Biochemist: The target is mouse leptin: VPIQKVQDDTKTLIKTIVTRINDISHTQSVSAKQRVTGLDFIPGLHPILSLSKMDQTLAVYQQVLTSLPSQNVLQIANDLENLRDLLHLLAFSKSCSLPQTSGLQKPESLDGVLEASLYSTEVVALSRLQGSLQDILQQLDVSPEC

The starting minibinder is: GKTKLEQVLEIEIREAIKYGRTVESVTIDGNKATIRATVTRKSGKTRKVIATIYQSEDDPDEIEEVFIVDGKPADDPDADEPERKIPVPKDN

Backbone model:
Amino acid sequence: VPIQKVQDDTKTLIKTIVTRINDISHTQSVSAKQRVTGLDFIPGLHPILSLSKMDQTLAVYQQVLTSLPSQNVLQIANDLENLRDLLHLLAFSKSCSLPQTSGLQKPESLDGVLEASLYSTEVVALSRLQGSLQDILQQLDVSPEC
Amino acid sequence: GKTKLEQVLEIEIREAIKYGRTVESVTIDGNKATIRATVTRKSGKTRKVIATIYQSEDDPDEIEEVFIVDGKPADDPDADEPERKIPVPKDN
Repeated sequence: VPIQKVQDDTKTLIKTIVTRINDISHTQSVSAKQRVTGLDFIPGLHPILSLSKMDQTLAVYQQVLTSLPSQNVLQIANDLENLRDLLHLLAFSKSCSLPQTSGLQKPESLDGVLEASLYSTEVVALSRLQGSLQDILQQLDVSPEC
Repeated sequence: GKTKLEQVLEIEIREAIKYGRTVESVTIDGNKATIRATVTRKSGKTRKVIATIYQSEDDPDEIEEVFIVDGKPADDPDADEPERKIPVPKDN
């Protein structure tokens, strides 16, 4: 498969996921100005500079979203699995193999946060995921390293 | 209309009830609201959750939430290092 088609499909999927996040109404109502102490393990708006870091970051979001009981995020979690597959294909085209990752190194942090608030966890996760996806979209234009 | 604090507070209460948590108390004092609830894990153990919601005095749409589970920040449930134990009276 041509690498440009894989890259184009990757960008299209990212844009689709961002649109789905925007369609979730409670994320739009609180995400811009809500700060939550106790959710720092969810990746923030730090620059994502490599395919490996992109995959690790998405794995954390996938783990968080699949742990929520909300049906709002189920399709997004499935989309992240497909996005990670596309990132692995991009890495193979660069003769790289991305490390296998299950997401969080300290899964007990997620349990505590879910016990605190399922709503706030969903809101923060979707807001930070949207920012991360926009960063990834920009980085794909500059041919990120592995 | 409702302030952002009141909107977030109502959602947190609704979420707690929807997922079977026991809401012990809710207090509002100016720009601060506190929810105290009990969560029961599958193991049968209970955890005390305190959610504190602050509305910024400078920007009424800005909210900060702080979650404490059993006296510790929610994202640090003793995974990294031992904590000092608070003396607890013996149960009968």

Structural biologist: All structures and outcomes here come from comparing computed models of the complex, not from measurements.

Biochemist: What does E15L do in the binder's first helix?

Structural biologist: E15 rests against leptin's Y119. The variant scores below the starting design, which remains the baseline, and cannot be placed reliably on the target. Leucine could in principle suit an aromatic neighbor, so glutamate's polar end may matter here.

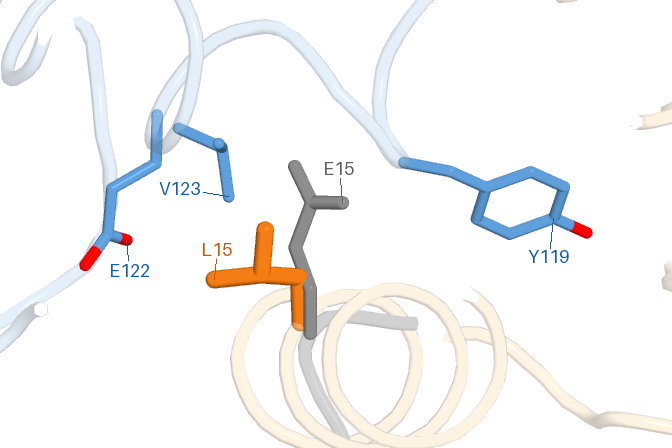
E15L near leptin's Y119, E122 and V123, with the old binder overlaid on the new pose, the old side chain gray, the new one orange and target residues blue. The close-ups each come from a single predicted structure, whose polar contacts are dashed; the text goes by what most predictions agree on, which may be fewer bonds.

Biochemist: And D80Y, in a binder loop?

Structural biologist: D80 has no consistent contact with leptin. The substitution brings a large predicted gain and joins the baseline. Y80 lies against leptin's D111, G112 and E115, probably helping by covering that surface while removing a negative charge near an acidic patch.

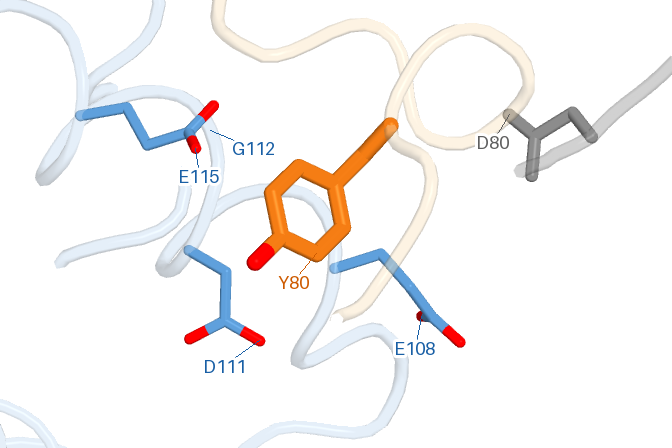
D80Y beside leptin's E108, D111, G112 and E115, with the old binder overlaid on the new pose.

Biochemist: What about V49W in strand 3?

Structural biologist: V49 touches leptin's A116. This variant probably scores below the baseline, so valine stays. Tryptophan hydrogen-bonds to the A116 backbone, but other contacts disappear, including the bond from binder R21 to leptin's L114 backbone. The bulky ring may disturb its neighbors.

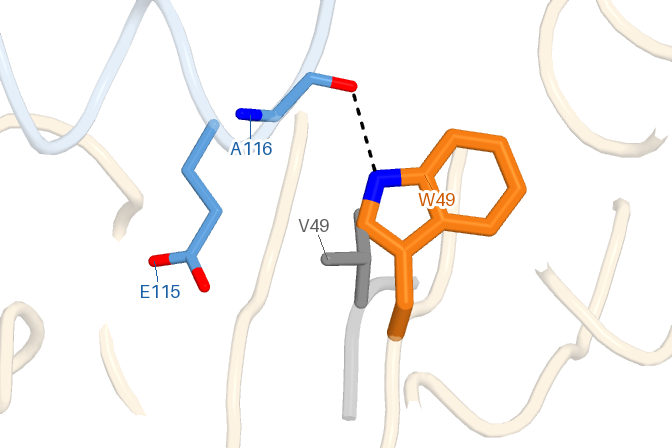
V49W beside leptin's E115 and A116.

Biochemist: Suppose E62A, E65D, Y80E and P82V come together?

Structural biologist: In binder strand 4, E62 contacts leptin's K33 and R35, while E65 pairs with the target backbone at R35 and T37 and hydrogen-bonds to S120. Binder Y80 covers the acidic patch; loop residue P82 has no regular partner. The variant scores far below the baseline, with no dependable binding arrangement. Lost charge pairing and shortened reach could both contribute.

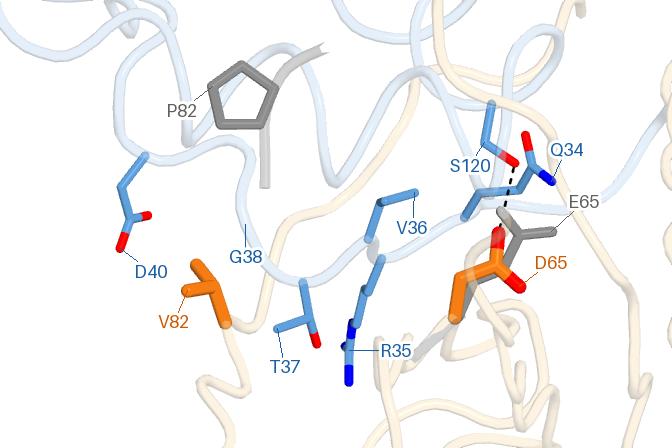
E65D and P82V, with leptin's Q34 through G38, D40 and S120.

Biochemist: How about E12N, E65D, I68P and Y80D?

Structural biologist: Helix residue E12 hydrogen-bonds to leptin's S117 and S120. Binder E65 and Y80 hold the target's strand and acidic patch, while I68, in strand 4, makes no lasting contact. The predicted loss is large, and the docking becomes uncertain. Proline may distort the strand, although no single substitution can be blamed.

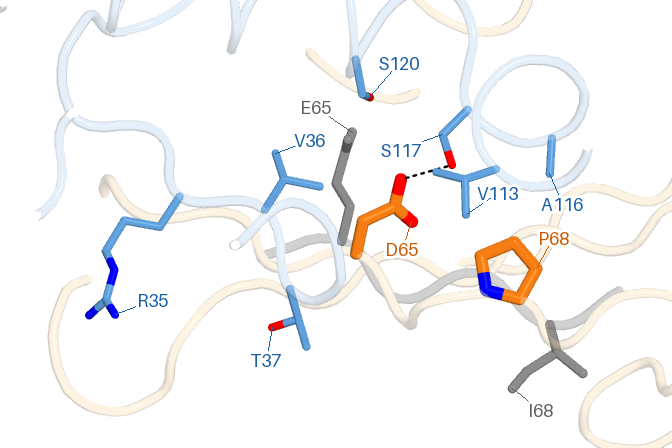
E65D and I68P, with leptin residues including R35, T37, A116 and S120.

Biochemist: What happens with V8A, R21I, E64P and Y80V?

Structural biologist: Helix residue V8 touches leptin's V30, loop residue R21 hydrogen-bonds to the target backbone from L114 to A116, and strand residue E64 forms a salt bridge with leptin's R35. Replacing these along with Y80 is predicted to destabilize the complex greatly. No convincing placement emerges, plausibly because several attachment points change at once.

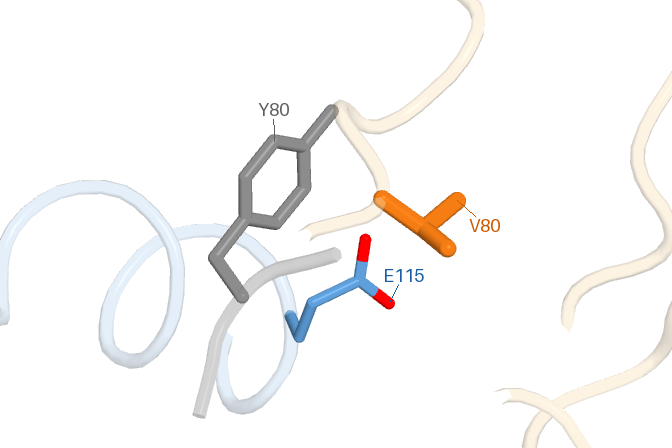
Y80V near leptin's E115, with the old binder overlaid on the new pose.

Biochemist: How does V49L fare?

Structural biologist: It replaces the valine against leptin's A116 and probably scores below the baseline. Leucine keeps that contact, but binder E12 and R21 lose hydrogen bonds to leptin's S117 and L114, respectively. As with tryptophan, extra bulk may be awkward in these surroundings.

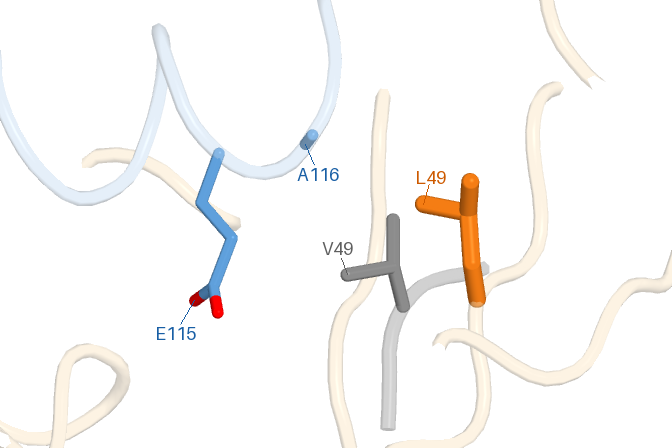
V49L next to leptin's E115 and A116.

Biochemist: And Y19L, A74Q, D75P and Y80K together?

Structural biologist: Helix residue Y19 touches leptin's P69 and L118. In the binder's loop, A74 meets target V113, D75 meets target G38 and S109, and Y80 covers the acidic patch. The result is a large predicted loss, without a trustworthy pose. Two aromatic contacts are removed and proline may reshape the loop, but their effects cannot be separated.

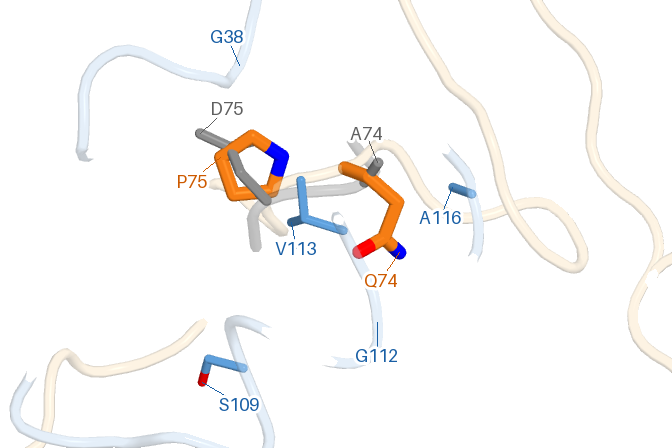
A74Q and D75P, with leptin's G38, S109, G112, V113 and A116.

Biochemist: What does I11Y change in the helix?

Structural biologist: I11 sits against leptin's V30 and Y119. The variant scores about level with the baseline and is not kept. Tyrosine also reaches target Q28 and V123 and hydrogen-bonds to the Y119 backbone, while binder K4 loses its hold on leptin's S31. The gains and losses may cancel.

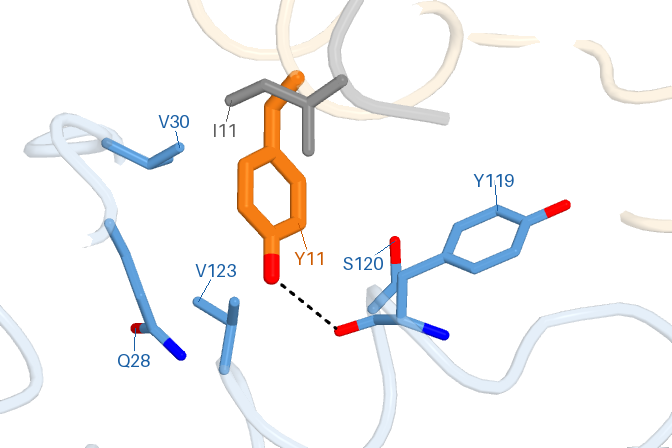
I11Y among leptin's Q28, V30, Y119, S120 and V123.

Biochemist: What about Y80P alone?

Structural biologist: Y80 lies over leptin's D111, G112 and E115. Proline is predicted to destabilize the complex. It makes no persistent target contact, supporting the idea that the surface covered by tyrosine matters beyond simply removing aspartate's charge.

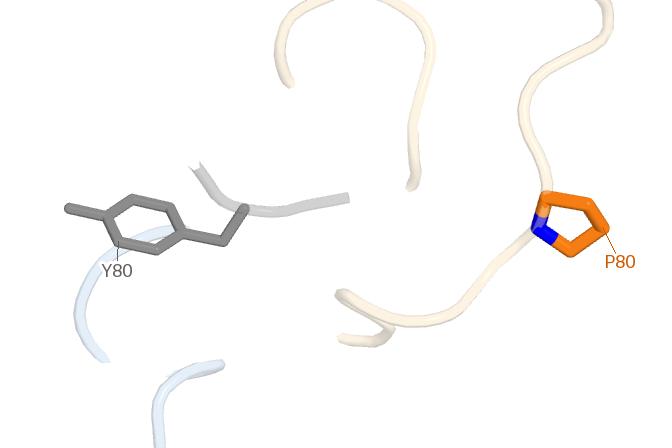
Y80P, with the old binder overlaid on the new pose and no leptin residue close enough to draw.

Biochemist: And E64P alone?

Structural biologist: E64 pairs its charge with leptin's R35. This variant scores far below the baseline, and its position on leptin is unresolved. Proline removes both the charge and a backbone hydrogen-bond donor, and likely distorts the strand between binder I63 and E65, which pair with leptin's backbone.

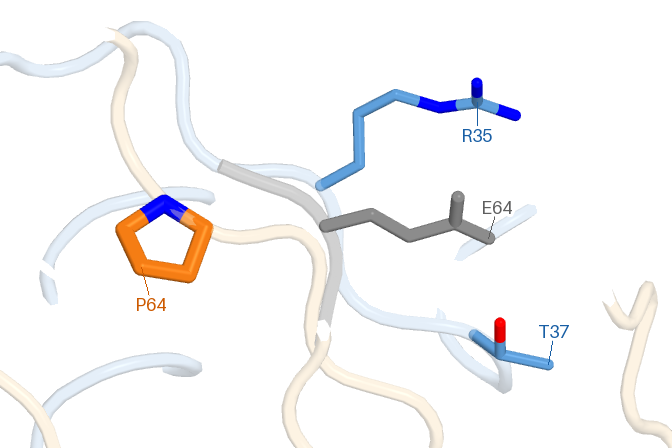
E64P beside leptin's R35 and T37.

Biochemist: What comes of K4A, V39Y, D61E and V69W?

Structural biologist: Helix residue K4 contacts leptin's S31 and A32, and loop residue D61 pairs with the target's K33 backbone. The valines, in strands 2 and 4, only graze the region around leptin's E115. There is a large predicted loss, with no reliable docking. The bigger rings may crowd the interface, though neither is examined alone.

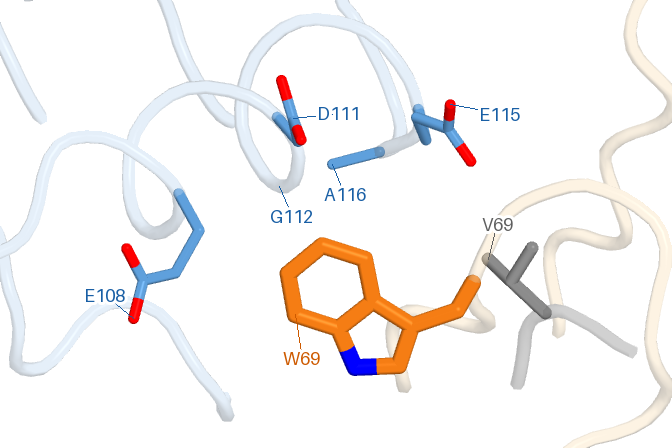
V69W with leptin's E108, D111, G112, E115 and A116.

Biochemist: How does the loop respond to D75H?

Structural biologist: D75 touches leptin's G38 and bonds through its backbone to target S109. The variant scores below the baseline. Histidine contacts leptin's G38 and F41, but the binder shifts, losing salt bridges from its R47 to target E115 and its E62 to target R35. Those losses may outweigh the added contact.

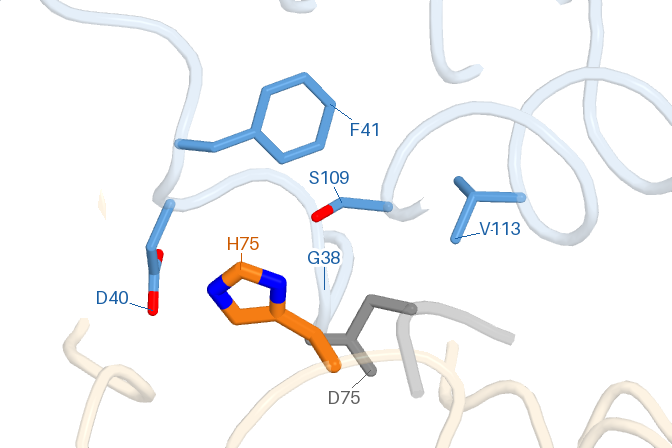
D75H near leptin's G38, D40, F41, S109 and V113.

Biochemist: What about R41K in strand 2?

Structural biologist: R41 forms a salt bridge with leptin's E115. Lysine is predicted to destabilize the complex severely, leaving no well-defined pose. Since the charge is preserved, arginine's reach and its broad, hydrogen-bonding guanidinium group are probably what count.

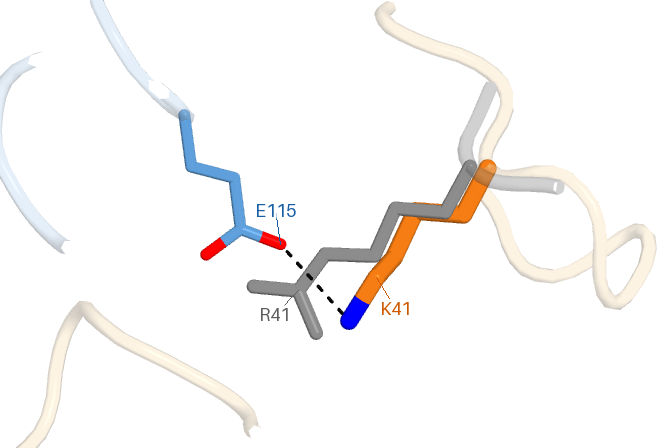
R41K near leptin's E115, with the old binder overlaid on the new pose.

Biochemist: And Y80E by itself?

Structural biologist: It replaces the ring covering leptin's D111, G112 and E115, and scores below the baseline. Glutamate touches target E108, placing its negative charge near both that residue and D111. Repulsion plausibly adds to the cost of losing the ring.

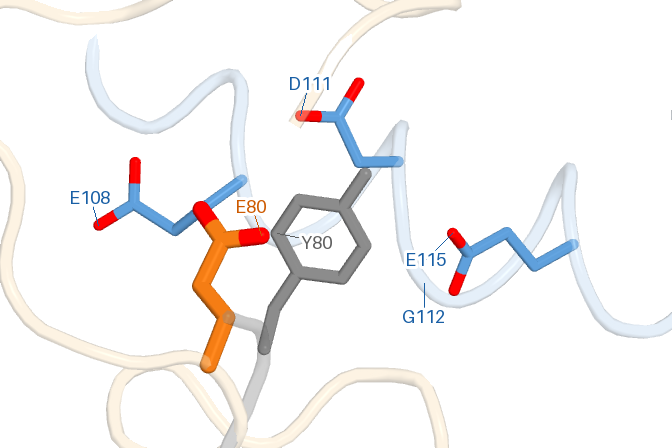
Y80E beside leptin's E108, D111, G112 and E115.

Biochemist: What happens with E12L, I13V, V49W and K85E?

Structural biologist: Binder E12 hydrogen-bonds to leptin's S117 and S120, and V49 touches target A116. Helix residue I13 and loop residue K85 lack regular partners. The variant scores far above the baseline, and all four substitutions carry forward.

L12 only brushes leptin, W49 bonds to the target's A116 backbone, and V13 and E85 make no consistent contact. Binder E15 gains hydrogen bonds to leptin's S117 and the L118 backbone, perhaps settling the helix more favorably. No one substitution earns the credit, and since V49W alone is a probable loss, its effect may depend on its companions.

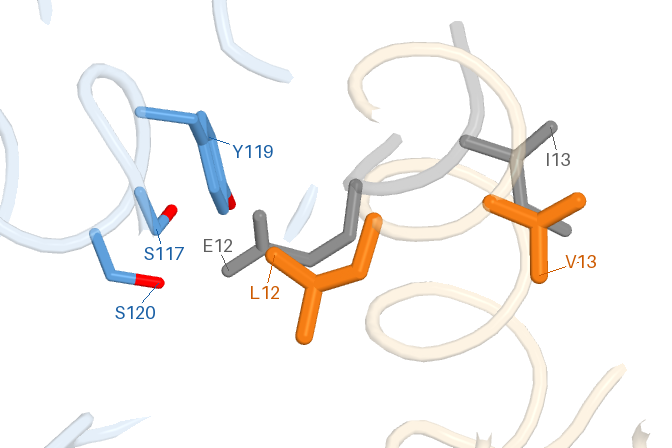
E12L and I13V, with leptin's S117, Y119 and S120.

Biochemist: How about R21I, W49V, E62G and Y80V?

Structural biologist: Binder R21 bonds to leptin's backbone at E115 and A116, and W49 at A116. Binder E62 pairs with target R35, and Y80 covers the acidic patch. The combination gives a large predicted loss and no credible placement. Isoleucine and valine cannot supply those side-chain hydrogen bonds, which may be part of the reason.

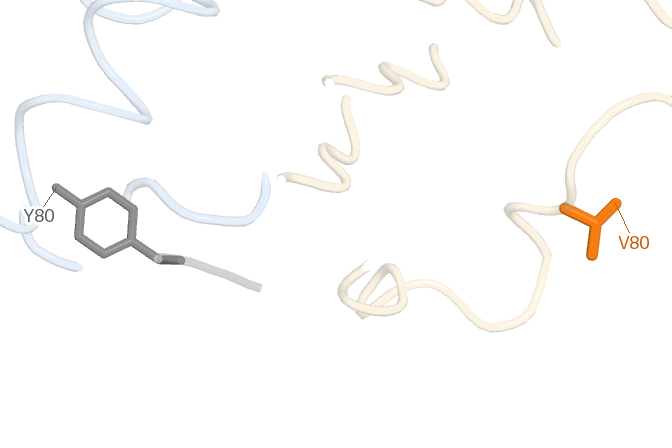
Y80V, with the old binder overlaid on the new pose and no leptin residue within drawing range.

Biochemist: What does I68M do in strand 4?

Structural biologist: I68 has no lasting contact with leptin. The substitution is predicted to stabilize the complex slightly and enters the baseline. Methionine has no such contact either, so any benefit seems indirect. Binder R84 now touches target G112 and the binder's E85 backbone bonds to target E115, while Y80 loses contact with leptin's D111.

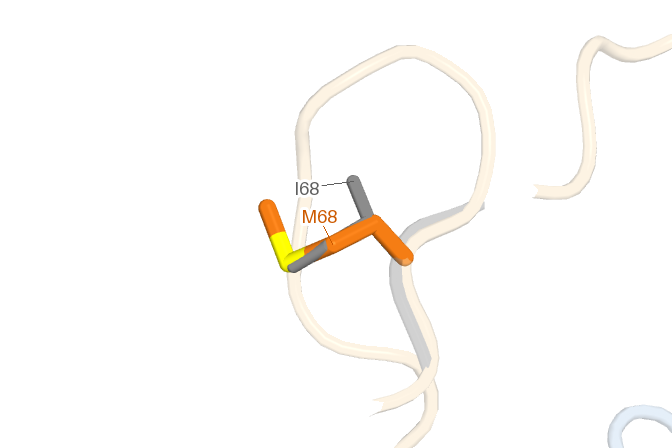
I68M, with no leptin residue near enough to show.

Biochemist: And E62G on its own?

Structural biologist: E62 lies against leptin's K33 and forms a salt bridge with target R35. The prediction is essentially unchanged, so glutamate stays. Glycine scarcely reaches K33, but binder D58 and D59 form salt bridges with R35, apparently compensating.

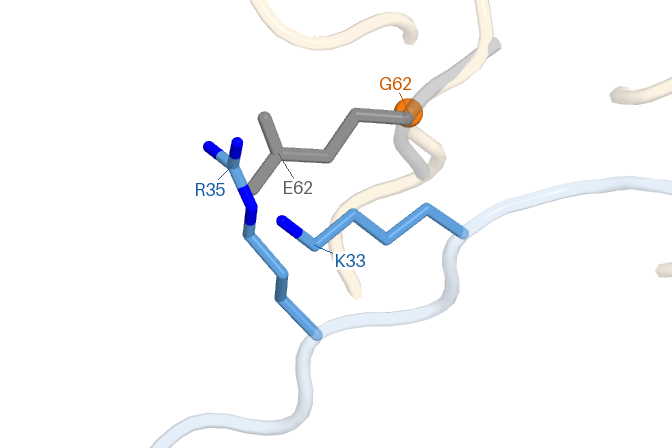
E62G beside leptin's K33 and R35.

Biochemist: Which design comes out best overall?

Structural biologist: The one carrying E12L, I13V, V49W, I68M, D80Y and K85E. It scores far above the start and has a confidently predicted interface: GKTKLEQVLEILVREAIKYGRTVESVTIDGNKATIRATVTRKSGKTRKWIATIYQSEDDPDEIEEVFMVDGKPADDPDAYEPEREIPVPKDN

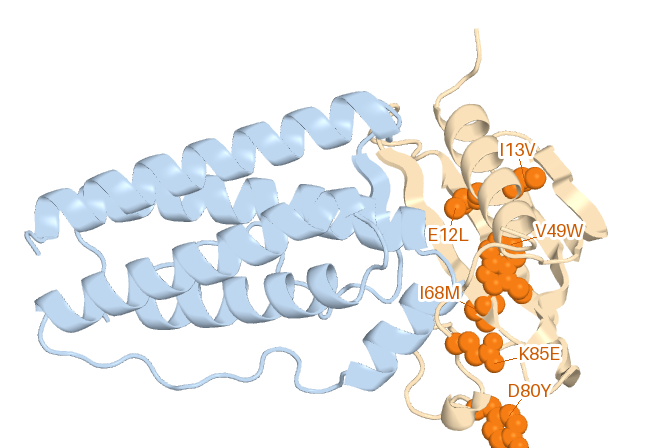
The final complex, with leptin pale blue, the binder pale orange and side chains that differ from the start as orange spheres.

Biochemist: So what does leptin want from a binder?

Structural biologist: The predictions favor a binder backbone that pairs, through positions 61, 63 and 65, with leptin's K33, R35 and T37. Nearby acidic side chains complement the target's K33 and R35, although binder E62 appears dispensable. Alongside, binder F67 lays an aromatic ring against leptin's V36, A116, S117 and S120.

Around leptin's E115 and A116, the favored design supplies hydrogen-bond donors: arginine at 41 for the salt bridge, with R21 and W49 addressing the target backbone. That tryptophan is supported only in combination. Tyrosine at binder position 80 is preferred over aspartate, glutamate or proline by the acidic patch. On the binder's helix, nonpolar V8 and I11 meet target V30 and Y119, while glutamate at 15 bonds to leptin's S117 through Y119.

The models argue against proline in the pairing strand, lysine at 41, leucine at 15, histidine at 75 and negative charge at 80. They also suggest avoiding extra bulk that wins a local contact at the expense of hydrogen bonds or salt bridges elsewhere.